User: This site poses a mixed chemical problem: acidic Glu12 and Glu13 lie beside a greasy patch around Leu17, Ile21 and Leu81, with basic Lys79, Arg84 and Lys85 close by. The target is an antibiotic biosynthesis monooxygenase from Cytophagales, and this may be only one domain of it. The binder is a nanobody. Here are the starting sequences, numbered straight along each chain rather than by an antibody scheme.
Target: MITRIVKMYFSEETAPLFLEIFEKHKVAIRNFPGCSHLQLVKEMDVPNCYCTVSRWDRQQSLENYRDSELFITVWRQVKPLFIRKTDAFSLEDFITVA
Starting nanobody: QVQLVESGGGSVQAGGSLRLSCAASGSTSGIFVNGWYRQAPGKQRELVAAITSDGLTNYADFVKGRFTISRDNAKNTVYLQMNSLKPEDTAVYYCKALKRPYDDDYGPEEYWGQGTQVTVSS

Folding the sequences together gives this model.
Amino acid sequence: MITRIVKMYFSEETAPLFLEIFEKHKVAIRNFPGCSHLQLVKEMDVPNCYCTVSRWDRQQSLENYRDSELFITVWRQVKPLFIRKTDAFSLEDFITVA
Amino acid sequence: QVQLVESGGGSVQAGGSLRLSCAASGSTSGIFVNGWYRQAPGKQRELVAAITSDGLTNYADFVKGRFTISRDNAKNTVYLQMNSLKPEDTAVYYCKALKRPYDDDYGPEEYWGQGTQVTVSS
Repeated sequence: MITRIVKMYFSEETAPLFLEIFEKHKVAIRNFPGCSHLQLVKEMDVPNCYCTVSRWDRQQSLENYRDSELFITVWRQVKPLFIRKTDAFSLEDFITVA
Repeated sequence: QVQLVESGGGSVQAGGSLRLSCAASGSTSGIFVNGWYRQAPGKQRELVAAITSDGLTNYADFVKGRFTISRDNAKNTVYLQMNSLKPEDTAVYYCKALKRPYDDDYGPEEYWGQGTQVTVSS
């Protein structure tokens, strides 16, 4: 199980545009083969900073998503809205406490 | 260096219309967002509308359906068409531009106009 974290930085002007794009595509992303979780969270105390938290059954499923037309279409629209480089990384399950 | 000059403000009766213009000059290459803000006396400056170089627009909730932002790239000019004006729209209106710096490690450069007064009487 892979957790993918993508932290994105927007301006007051561009954050609402990102939210519209996410709203339009969120169900398609969530239903992509191998995706089991998709959440959009806000960074506390940092204006217009949003983070996606997604979970994938395996690394190949995440790679298939990132190579997909869905990802390319969404990213092409979102990337121009950033005010600085994203922070993004993948995590694999290690220890889970129930 | 970018300079922004607003025009088209003035006085109008409630229900009337105005069209604001924001002409950009100087090093305008790399502007990727334009916006209109307003500030009424004793209030904080607030976003009214924004447009990207790709033509995506967004509007504050309080102006939905009444205002339209547009851009004429050939003239480096951004417009705000303001219809169905209300007394609460009375404010100084400012245009803003965001420009990407040459080095992506810095945040965008912000440029502001000096503002144009809009007064809406009952």
How does the nanobody meet that mixture?

Model: Its Lys96 forms a salt bridge with the target's Glu13, and Tyr37 hydrogen-bonds to Glu12 and Glu13. Arg100 hydrogen-bonds to the target's backbone at Pro80 and Phe82, while Leu56 rests on Leu17. All structures and binding effects discussed here come from a prediction model, not from laboratory tests.

User: Take a first mutant with leucine in place of Val33 and glycine in place of Asp105. Val33, in CDR1, packs against the target's Glu13; Asp105, in CDR3, has no steady contact. Does the pair compromise binding relative to the baseline?

Model: Yes, the prediction is that it compromises binding badly, so the baseline stays as it is. The model settles on no reliable pose, so new contacts can't be read. Leucine's extra bulk may crowd the spot by Glu13, but the glycine could be at fault too.

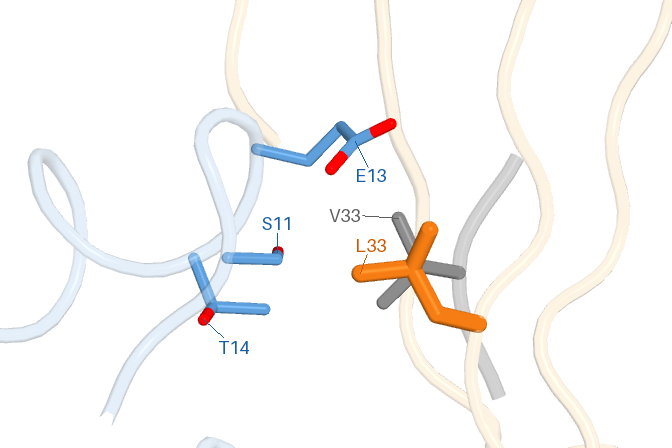
Leucine in place of Val33, near target residues Ser11, Glu13 and Thr14; the old side chain is gray, the new one orange and the target's residues blue. These views use one predicted model apiece and draw its polar contacts as dashes; some don't hold up in repeat predictions, and the text doesn't count them.

User: Next, tyrosine in place of Phe32, arginine in place of Asp105 and valine in place of Pro108. Phe32, in CDR1, only grazes the target's Pro80 and Phe82, Asp105 still touches nothing steadily, and Pro108, in CDR3, packs on Ile83. Does this mutant hold on to the target more tightly?

Model: Seemingly not; its predicted grip loosens, and the baseline is unchanged. The modelled pose is again unreliable, and with three substitutions made together, none can be singled out.

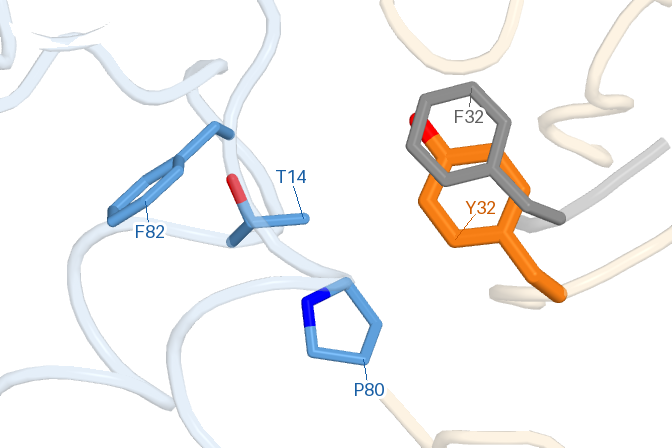
Tyrosine in place of Phe32, with the target's Thr14, Pro80 and Phe82.

User: What about threonine in place of Asp105 alone, at that CDR3 position without steady contact? Is it harmful or helpful?

Model: Helpful, apparently: predicted binding improves, and Thr105 joins the baseline. Yet the threonine makes no steady contact either, so the contacts don't explain the gain.

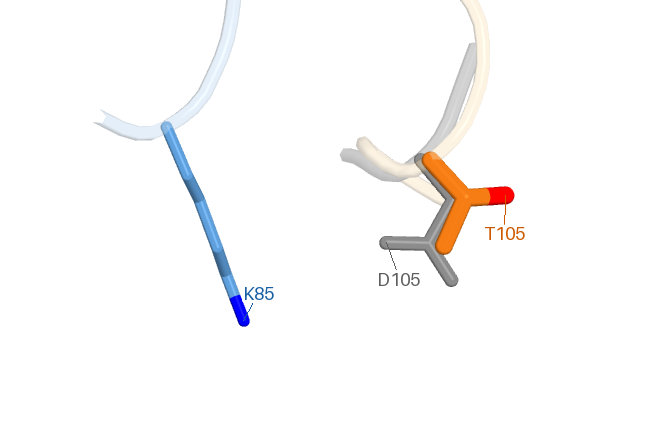
Threonine in place of Asp105, with the target's Lys85.

User: Now tryptophan in place of Phe32, the CDR1 residue that grazes Pro80 and Phe82. Does it compromise binding relative to the baseline?

Model: Yes, by prediction it does, and Phe32 stays. Trp32 gains a hydrogen bond to the target's backbone at Pro80, but the binder's Arg100 loses its bond to the backbone at Phe82. That loss may outweigh the gain.

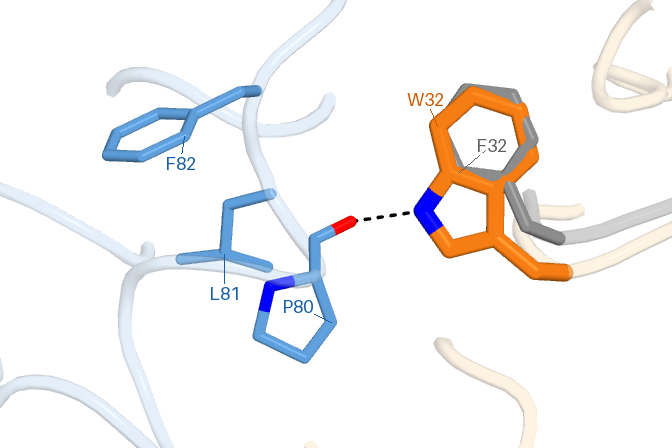
Tryptophan in place of Phe32, with the target's Pro80, Leu81 and Phe82.

User: Suppose tryptophan in place of Phe32 comes with isoleucine in place of Thr52 and arginine in place of Pro101. Thr52, in CDR2, lightly touches the target's Leu17 and Leu81; Pro101, in CDR3, has no steady contact. Does this mutant hold on to the target more tightly?

Model: Seemingly yes: predicted binding improves, and all three substitutions enter the baseline. Trp32 bonds to the backbone at Pro80 and packs on Ile83, while Ile52 packs on Leu17 and Leu81. Greasy isoleucine suits those leucines better than polar threonine, a likely contribution, though the three effects aren't separated. Arg101 still touches nothing steadily.

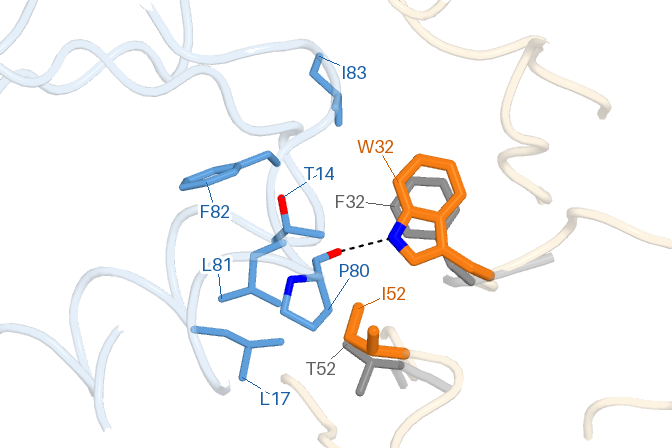
Tryptophan in place of Phe32 and isoleucine in place of Thr52, among the target's Thr14, Leu17, Pro80, Leu81, Phe82 and Ile83.

User: Next is serine in place of Gly107, a CDR3 residue lightly touching the target's Ile83 and Arg84. Is it harmful or helpful?

Model: Helpful, apparently, with better predicted binding, so Ser107 joins the baseline. Its own contacts stay light, but nearby Asp104 gains a backbone-to-backbone hydrogen bond with the target's Lys85. Serine is less flexible than glycine, which may steady the loop.

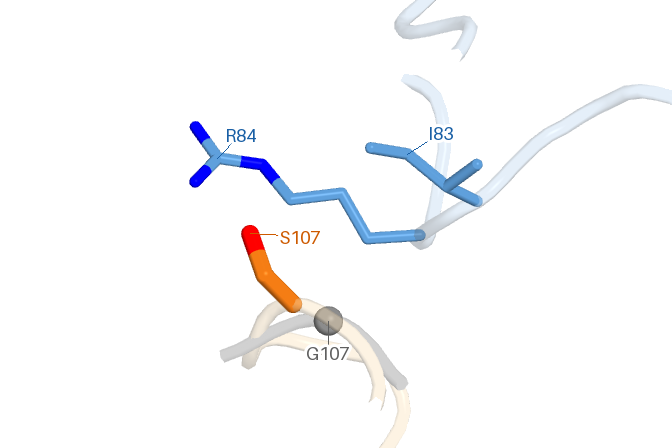
Serine in place of Gly107, with the target's Ile83 and Arg84.

User: Now threonine in place of Val33 with asparagine in place of Asp104. Val33 packs on the target's Glu13, and Asp104 has that backbone bond with Lys85. Does the pair compromise binding relative to the baseline?

Model: Yes, severely, according to the prediction, and neither is kept. Oddly, Thr33 still packs on Glu13 and Asn104 keeps the backbone bond, so the contacts don't account for the drop or show which substitution matters.

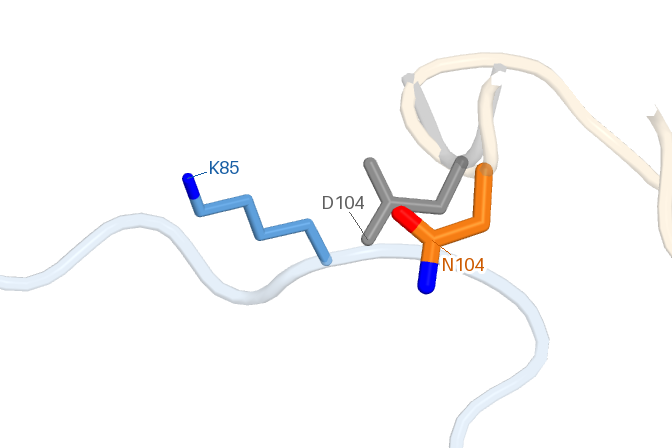
Asparagine in place of Asp104, with the target's Lys85.

User: Consider phenylalanine in place of Trp32, phenylalanine in place of Leu98 and lysine in place of Arg100. Trp32 bonds to the backbone at Pro80 and packs on Ile83; Leu98, in CDR3, brushes Ser11, Glu13 and Ile83; Arg100 bonds to the backbone at Pro80 and Phe82. Does this mutant hold on to the target more tightly?

Model: Seemingly not; its predicted grip loosens drastically, and the baseline stands. No dependable pose emerges. Phenylalanine can't make tryptophan's side-chain hydrogen bond, which may contribute, but the three substitutions can't be told apart.

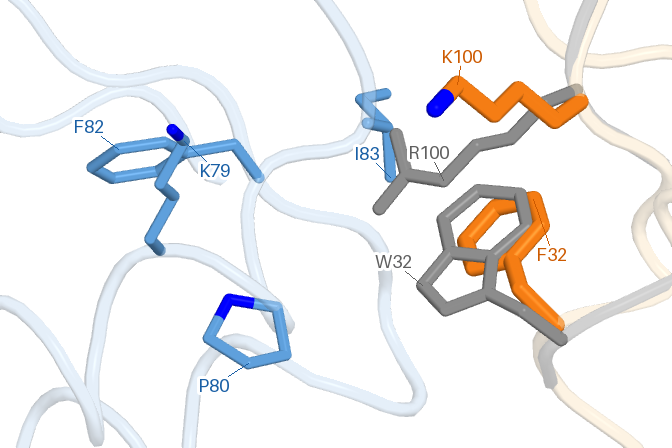
Phenylalanine in place of Trp32 and lysine in place of Arg100, laid onto the baseline's pose beside the target's Lys79, Pro80, Phe82 and Ile83.

User: What of asparagine in place of Asp54 and arginine in place of Tyr106? Asp54, in CDR2, barely meets the target's Pro80, and Tyr106, in CDR3, lightly touches Ile83 and Arg84. Is the pair harmful or helpful?

Model: Helpful, apparently: predicted binding improves, and both enter the baseline. Asn54 now packs on Pro80, and Ile52 packs more firmly on Leu81, while Arg106 touches as lightly as tyrosine did. Uncharged asparagine may sit more easily against proline than aspartate does, but the pair shares the credit.

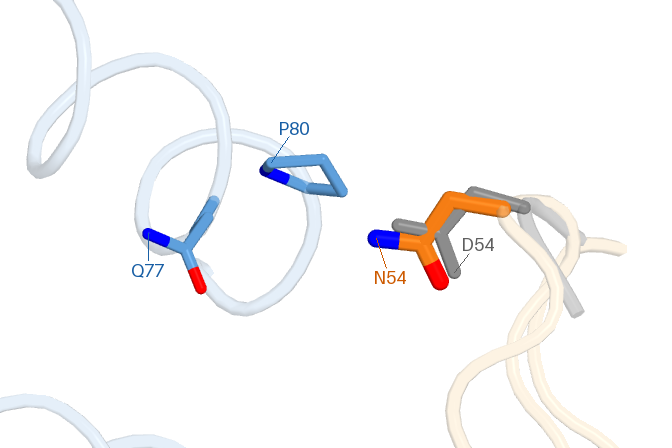
Asparagine in place of Asp54, with the target's Gln77 and Pro80.

User: Next, aspartate in place of Ile52, glycine in place of Leu56 and glycine in place of Asp104. Ile52 packs on the target's Leu17 and Leu81, Leu56 in CDR2 lightly touches Leu17, Ile21, Gln77 and Leu81, and Asp104 has its backbone bond with Lys85. Does the trio compromise binding relative to the baseline?

Model: Yes, by a wide margin in the prediction, so all three are dropped. The pose can't be trusted. Putting a charge at 52 and removing the side chain at 56 both take greasy surface away from the leucines, a plausible cause, though no single substitution is isolated.

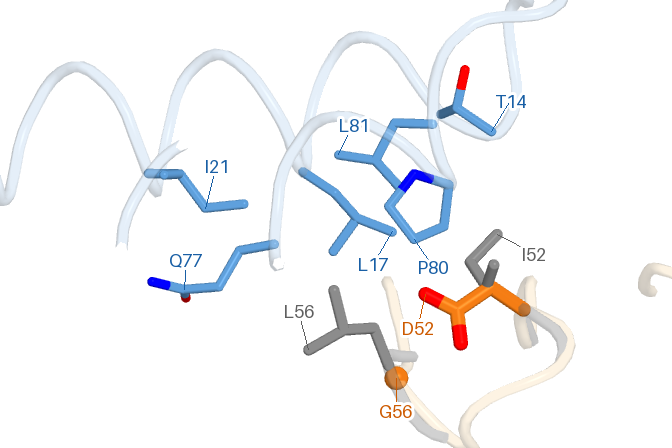
Aspartate in place of Ile52 and glycine in place of Leu56, laid onto the baseline's pose near the target's Thr14, Leu17, Ile21, Gln77, Pro80 and Leu81.

User: Now arginine in place of Asn58, a CDR2 residue that hydrogen-bonds to the backbone of the target's Glu13 and packs on Pro16 and Leu17. Does this mutant hold on to the target more tightly?

Model: Seemingly not; its predicted grip loosens, and Asn58 stays. Arg58 still packs on Pro16 and Leu17 but loses the bond to Glu13, and the binder's Leu47 loses its packing on Glu12. Arginine is probably too long to replace the compact asparagine here.

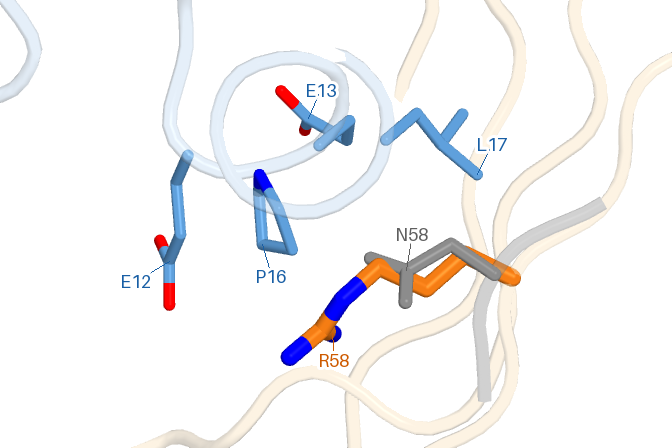
Arginine in place of Asn58, with the target's Glu12, Glu13, Pro16 and Leu17.

User: Try proline in place of Asp104, which meets Lys85 through its backbone. Is it harmful or helpful?

Model: Neither, apparently: predicted binding is about the same, and the baseline keeps Asp104. Pro104 retains the backbone bond with Lys85, which suggests that aspartate's charged side chain matters little here.

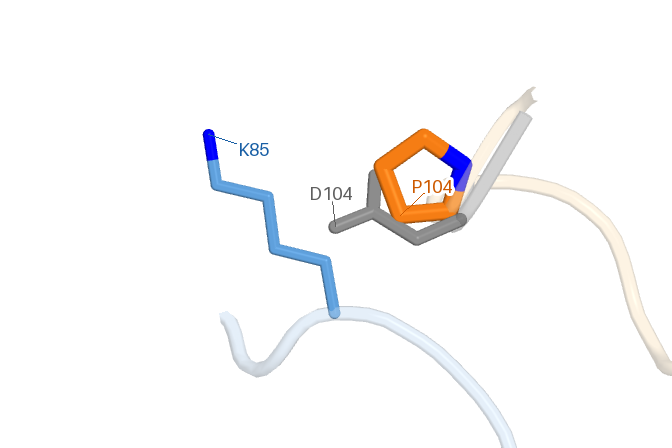
Proline in place of Asp104, with the target's Lys85.

User: And tryptophan in place of Arg100, whose side chain bonds to the target's backbone at Pro80 and Phe82? Does it compromise binding relative to the baseline?

Model: Yes, the model predicts a large loss, and Arg100 stays. Trp100 merely skims Phe82. Leu47's packing on Glu12 and Asp104's bond with Lys85 vanish as well. Tryptophan probably can't replace arginine's several hydrogen bonds.

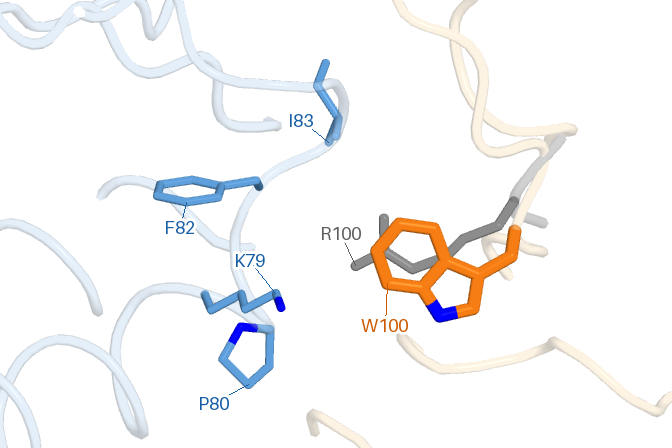
Tryptophan in place of Arg100, with the target's Lys79, Pro80, Phe82 and Ile83.

User: Turn to threonine in place of Leu98, which brushes the target's Ser11, Glu13 and Ile83. Does this mutant hold on to the target more tightly?

Model: Seemingly not; its predicted grip is far looser, and Leu98 remains. Thr98 has no steady contact. Trp32 gains packing on Ser11, Thr14 and Leu81, but Ile52 loses Leu17 and Leu81, and Leu47 loses Glu12. Smaller, more polar threonine may fill this spot poorly.

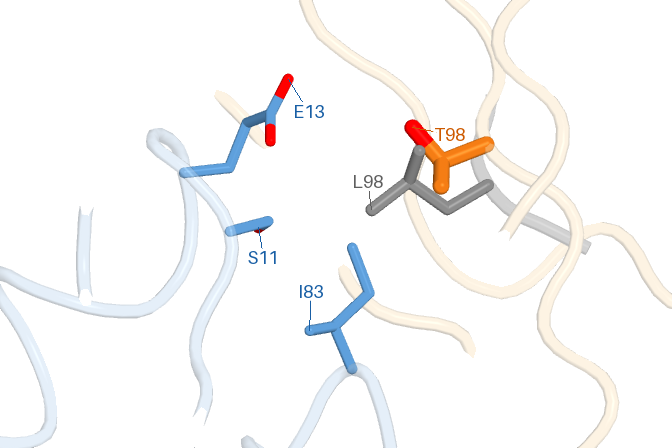
Threonine in place of Leu98, with the target's Ser11, Glu13 and Ile83.

User: How about aspartate in place of the same Leu98, with its light touches on Ser11, Glu13 and Ile83? Is it harmful or helpful?

Model: Harmful, apparently, with a large predicted loss, so leucine stays. There is no reliable pose to read. A negative charge near the target's Glu13 likely brings repulsion, besides losing leucine's greasy surface.

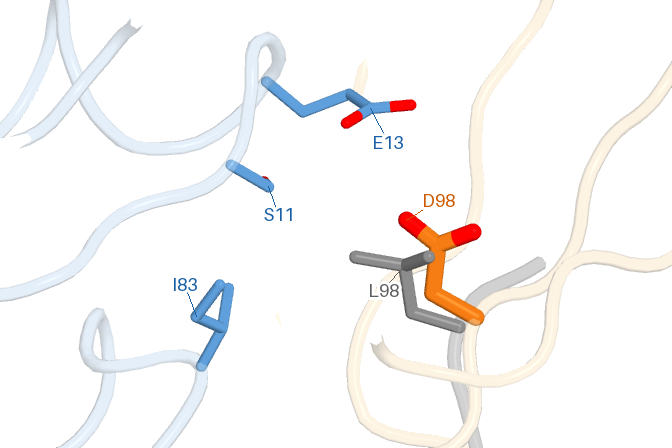
Aspartate in place of Leu98, with the target's Ser11, Glu13 and Ile83.

User: Next, lysine in place of Arg106, which lightly touches Ile83 and Arg84. Does it compromise binding relative to the baseline?

Model: No, it matches it in the prediction, and the baseline keeps arginine. Lys106 makes the same light contacts. Both side chains are long and positively charged, so the similarity is unsurprising.

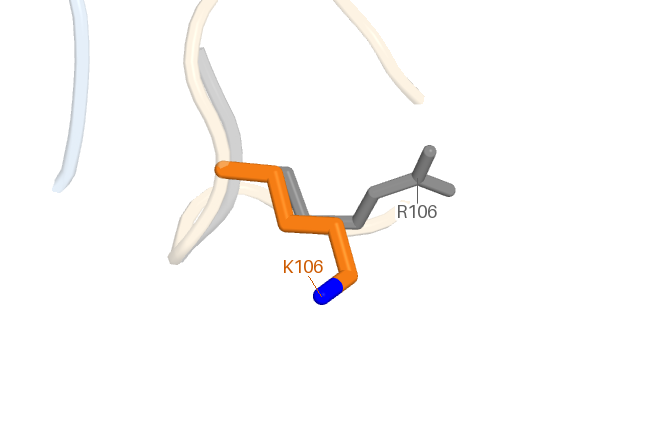
Lysine in place of Arg106, with no target residue close enough to be drawn.

User: What about tryptophan in place of Ile52, the residue packed on the target's Leu17 and Leu81? Does this mutant hold on to the target more tightly?

Model: Seemingly not; its predicted grip weakens greatly, and Ile52 stays. The model finds no trustworthy pose. Tryptophan is greasy too, so its much greater size is the likelier problem.

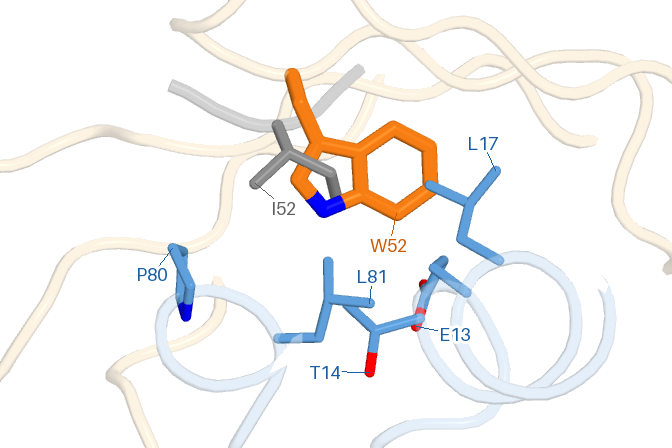
Tryptophan in place of Ile52, near the target's Glu13, Thr14, Leu17, Pro80 and Leu81.

User: Consider aspartate in place of Asn54 together with tyrosine in place of Arg100. Asn54 packs on Pro80, and Arg100 bonds to the backbone at Pro80 and Phe82. Is the pair harmful or helpful?

Model: Harmful, apparently, and heavily so by prediction; the baseline is unchanged. The pose is unreliable. Losing arginine's hydrogen bonds is a reasonable suspect, but the return to aspartate at 54 may also contribute.

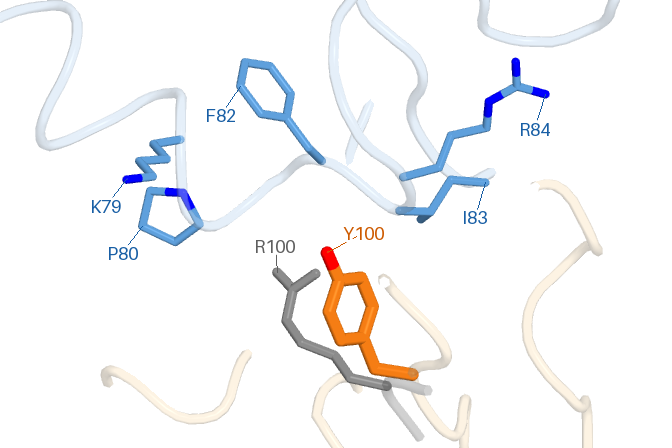
Tyrosine in place of Arg100, with the target's Lys79, Pro80, Phe82, Ile83 and Arg84.

User: And leucine in place of Arg100, by itself, giving up those same backbone bonds? Does it compromise binding relative to the baseline?

Model: Yes, with a large predicted loss, so arginine stays. No confident placement results. Leucine's side chain can't hydrogen-bond at all, which probably leaves the backbone at Pro80 and Phe82 unsatisfied.

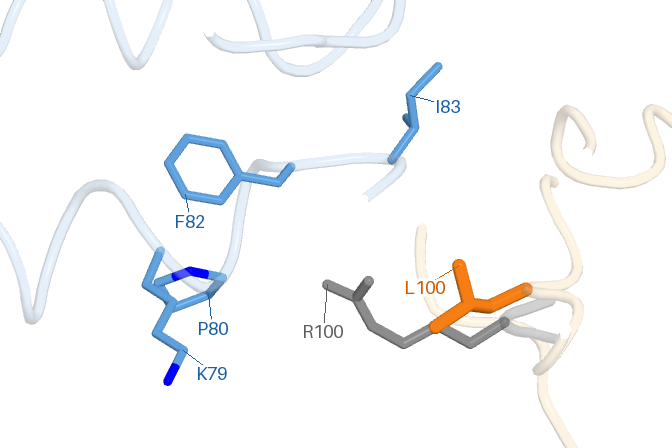
Leucine in place of Arg100, with the target's Lys79, Pro80, Phe82 and Ile83.

User: Which design stands as the overall best?

Model: The baseline carrying Trp32, Ile52, Asn54, Arg101, Thr105, Arg106 and Ser107. It is predicted to bind far better than the starting nanobody, with a confidently modelled interface, though whether it really binds is unknown.
Best design: QVQLVESGGGSVQAGGSLRLSCAASGSTSGIWVNGWYRQAPGKQRELVAAIISNGLTNYADFVKGRFTISRDNAKNTVYLQMNSLKPEDTAVYYCKALKRRYDDTRSPEEYWGQGTQVTVSS

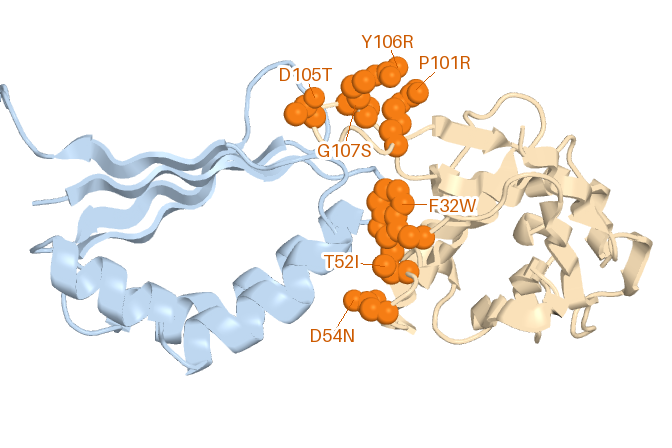
The whole final complex, with the target pale blue, the binder pale orange and the side chains that differ from the start shown as orange spheres.

User: So what does this target want from a binder?

Model: The predictions favor arginine at 100, bonding to the target's backbone at Pro80 and Phe82: tryptophan and leucine each fail alone, while lysine and tyrosine fail only in company. They favor leucine at 98, where threonine and aspartate each cost heavily. At 52, a mid-sized greasy residue suits Leu17 and Leu81; tryptophan fails alone, and aspartate fails within a trio. At 58, compact asparagine outdoes arginine by holding Glu13's backbone.

Some lessons are less certain. Trp32 looks worse alone but belongs to a better trio, so its value seems to depend on its partners. Asn54 arrives with Arg106, so their shares are unknown. Val33 is best left alone for now, since both its replacements fail alongside other substitutions. Thr105 helps without a visible reason.

Position 104 appears to work through its backbone and tolerates proline, and 106 accepts either arginine or lysine. Lys96 and Tyr37 are never varied, but their contacts with the acidic Glu12 and Glu13 argue for keeping them. Above all, avoid adding negative charge near Glu13, putting bulk at 52, or giving up the arginine at 100.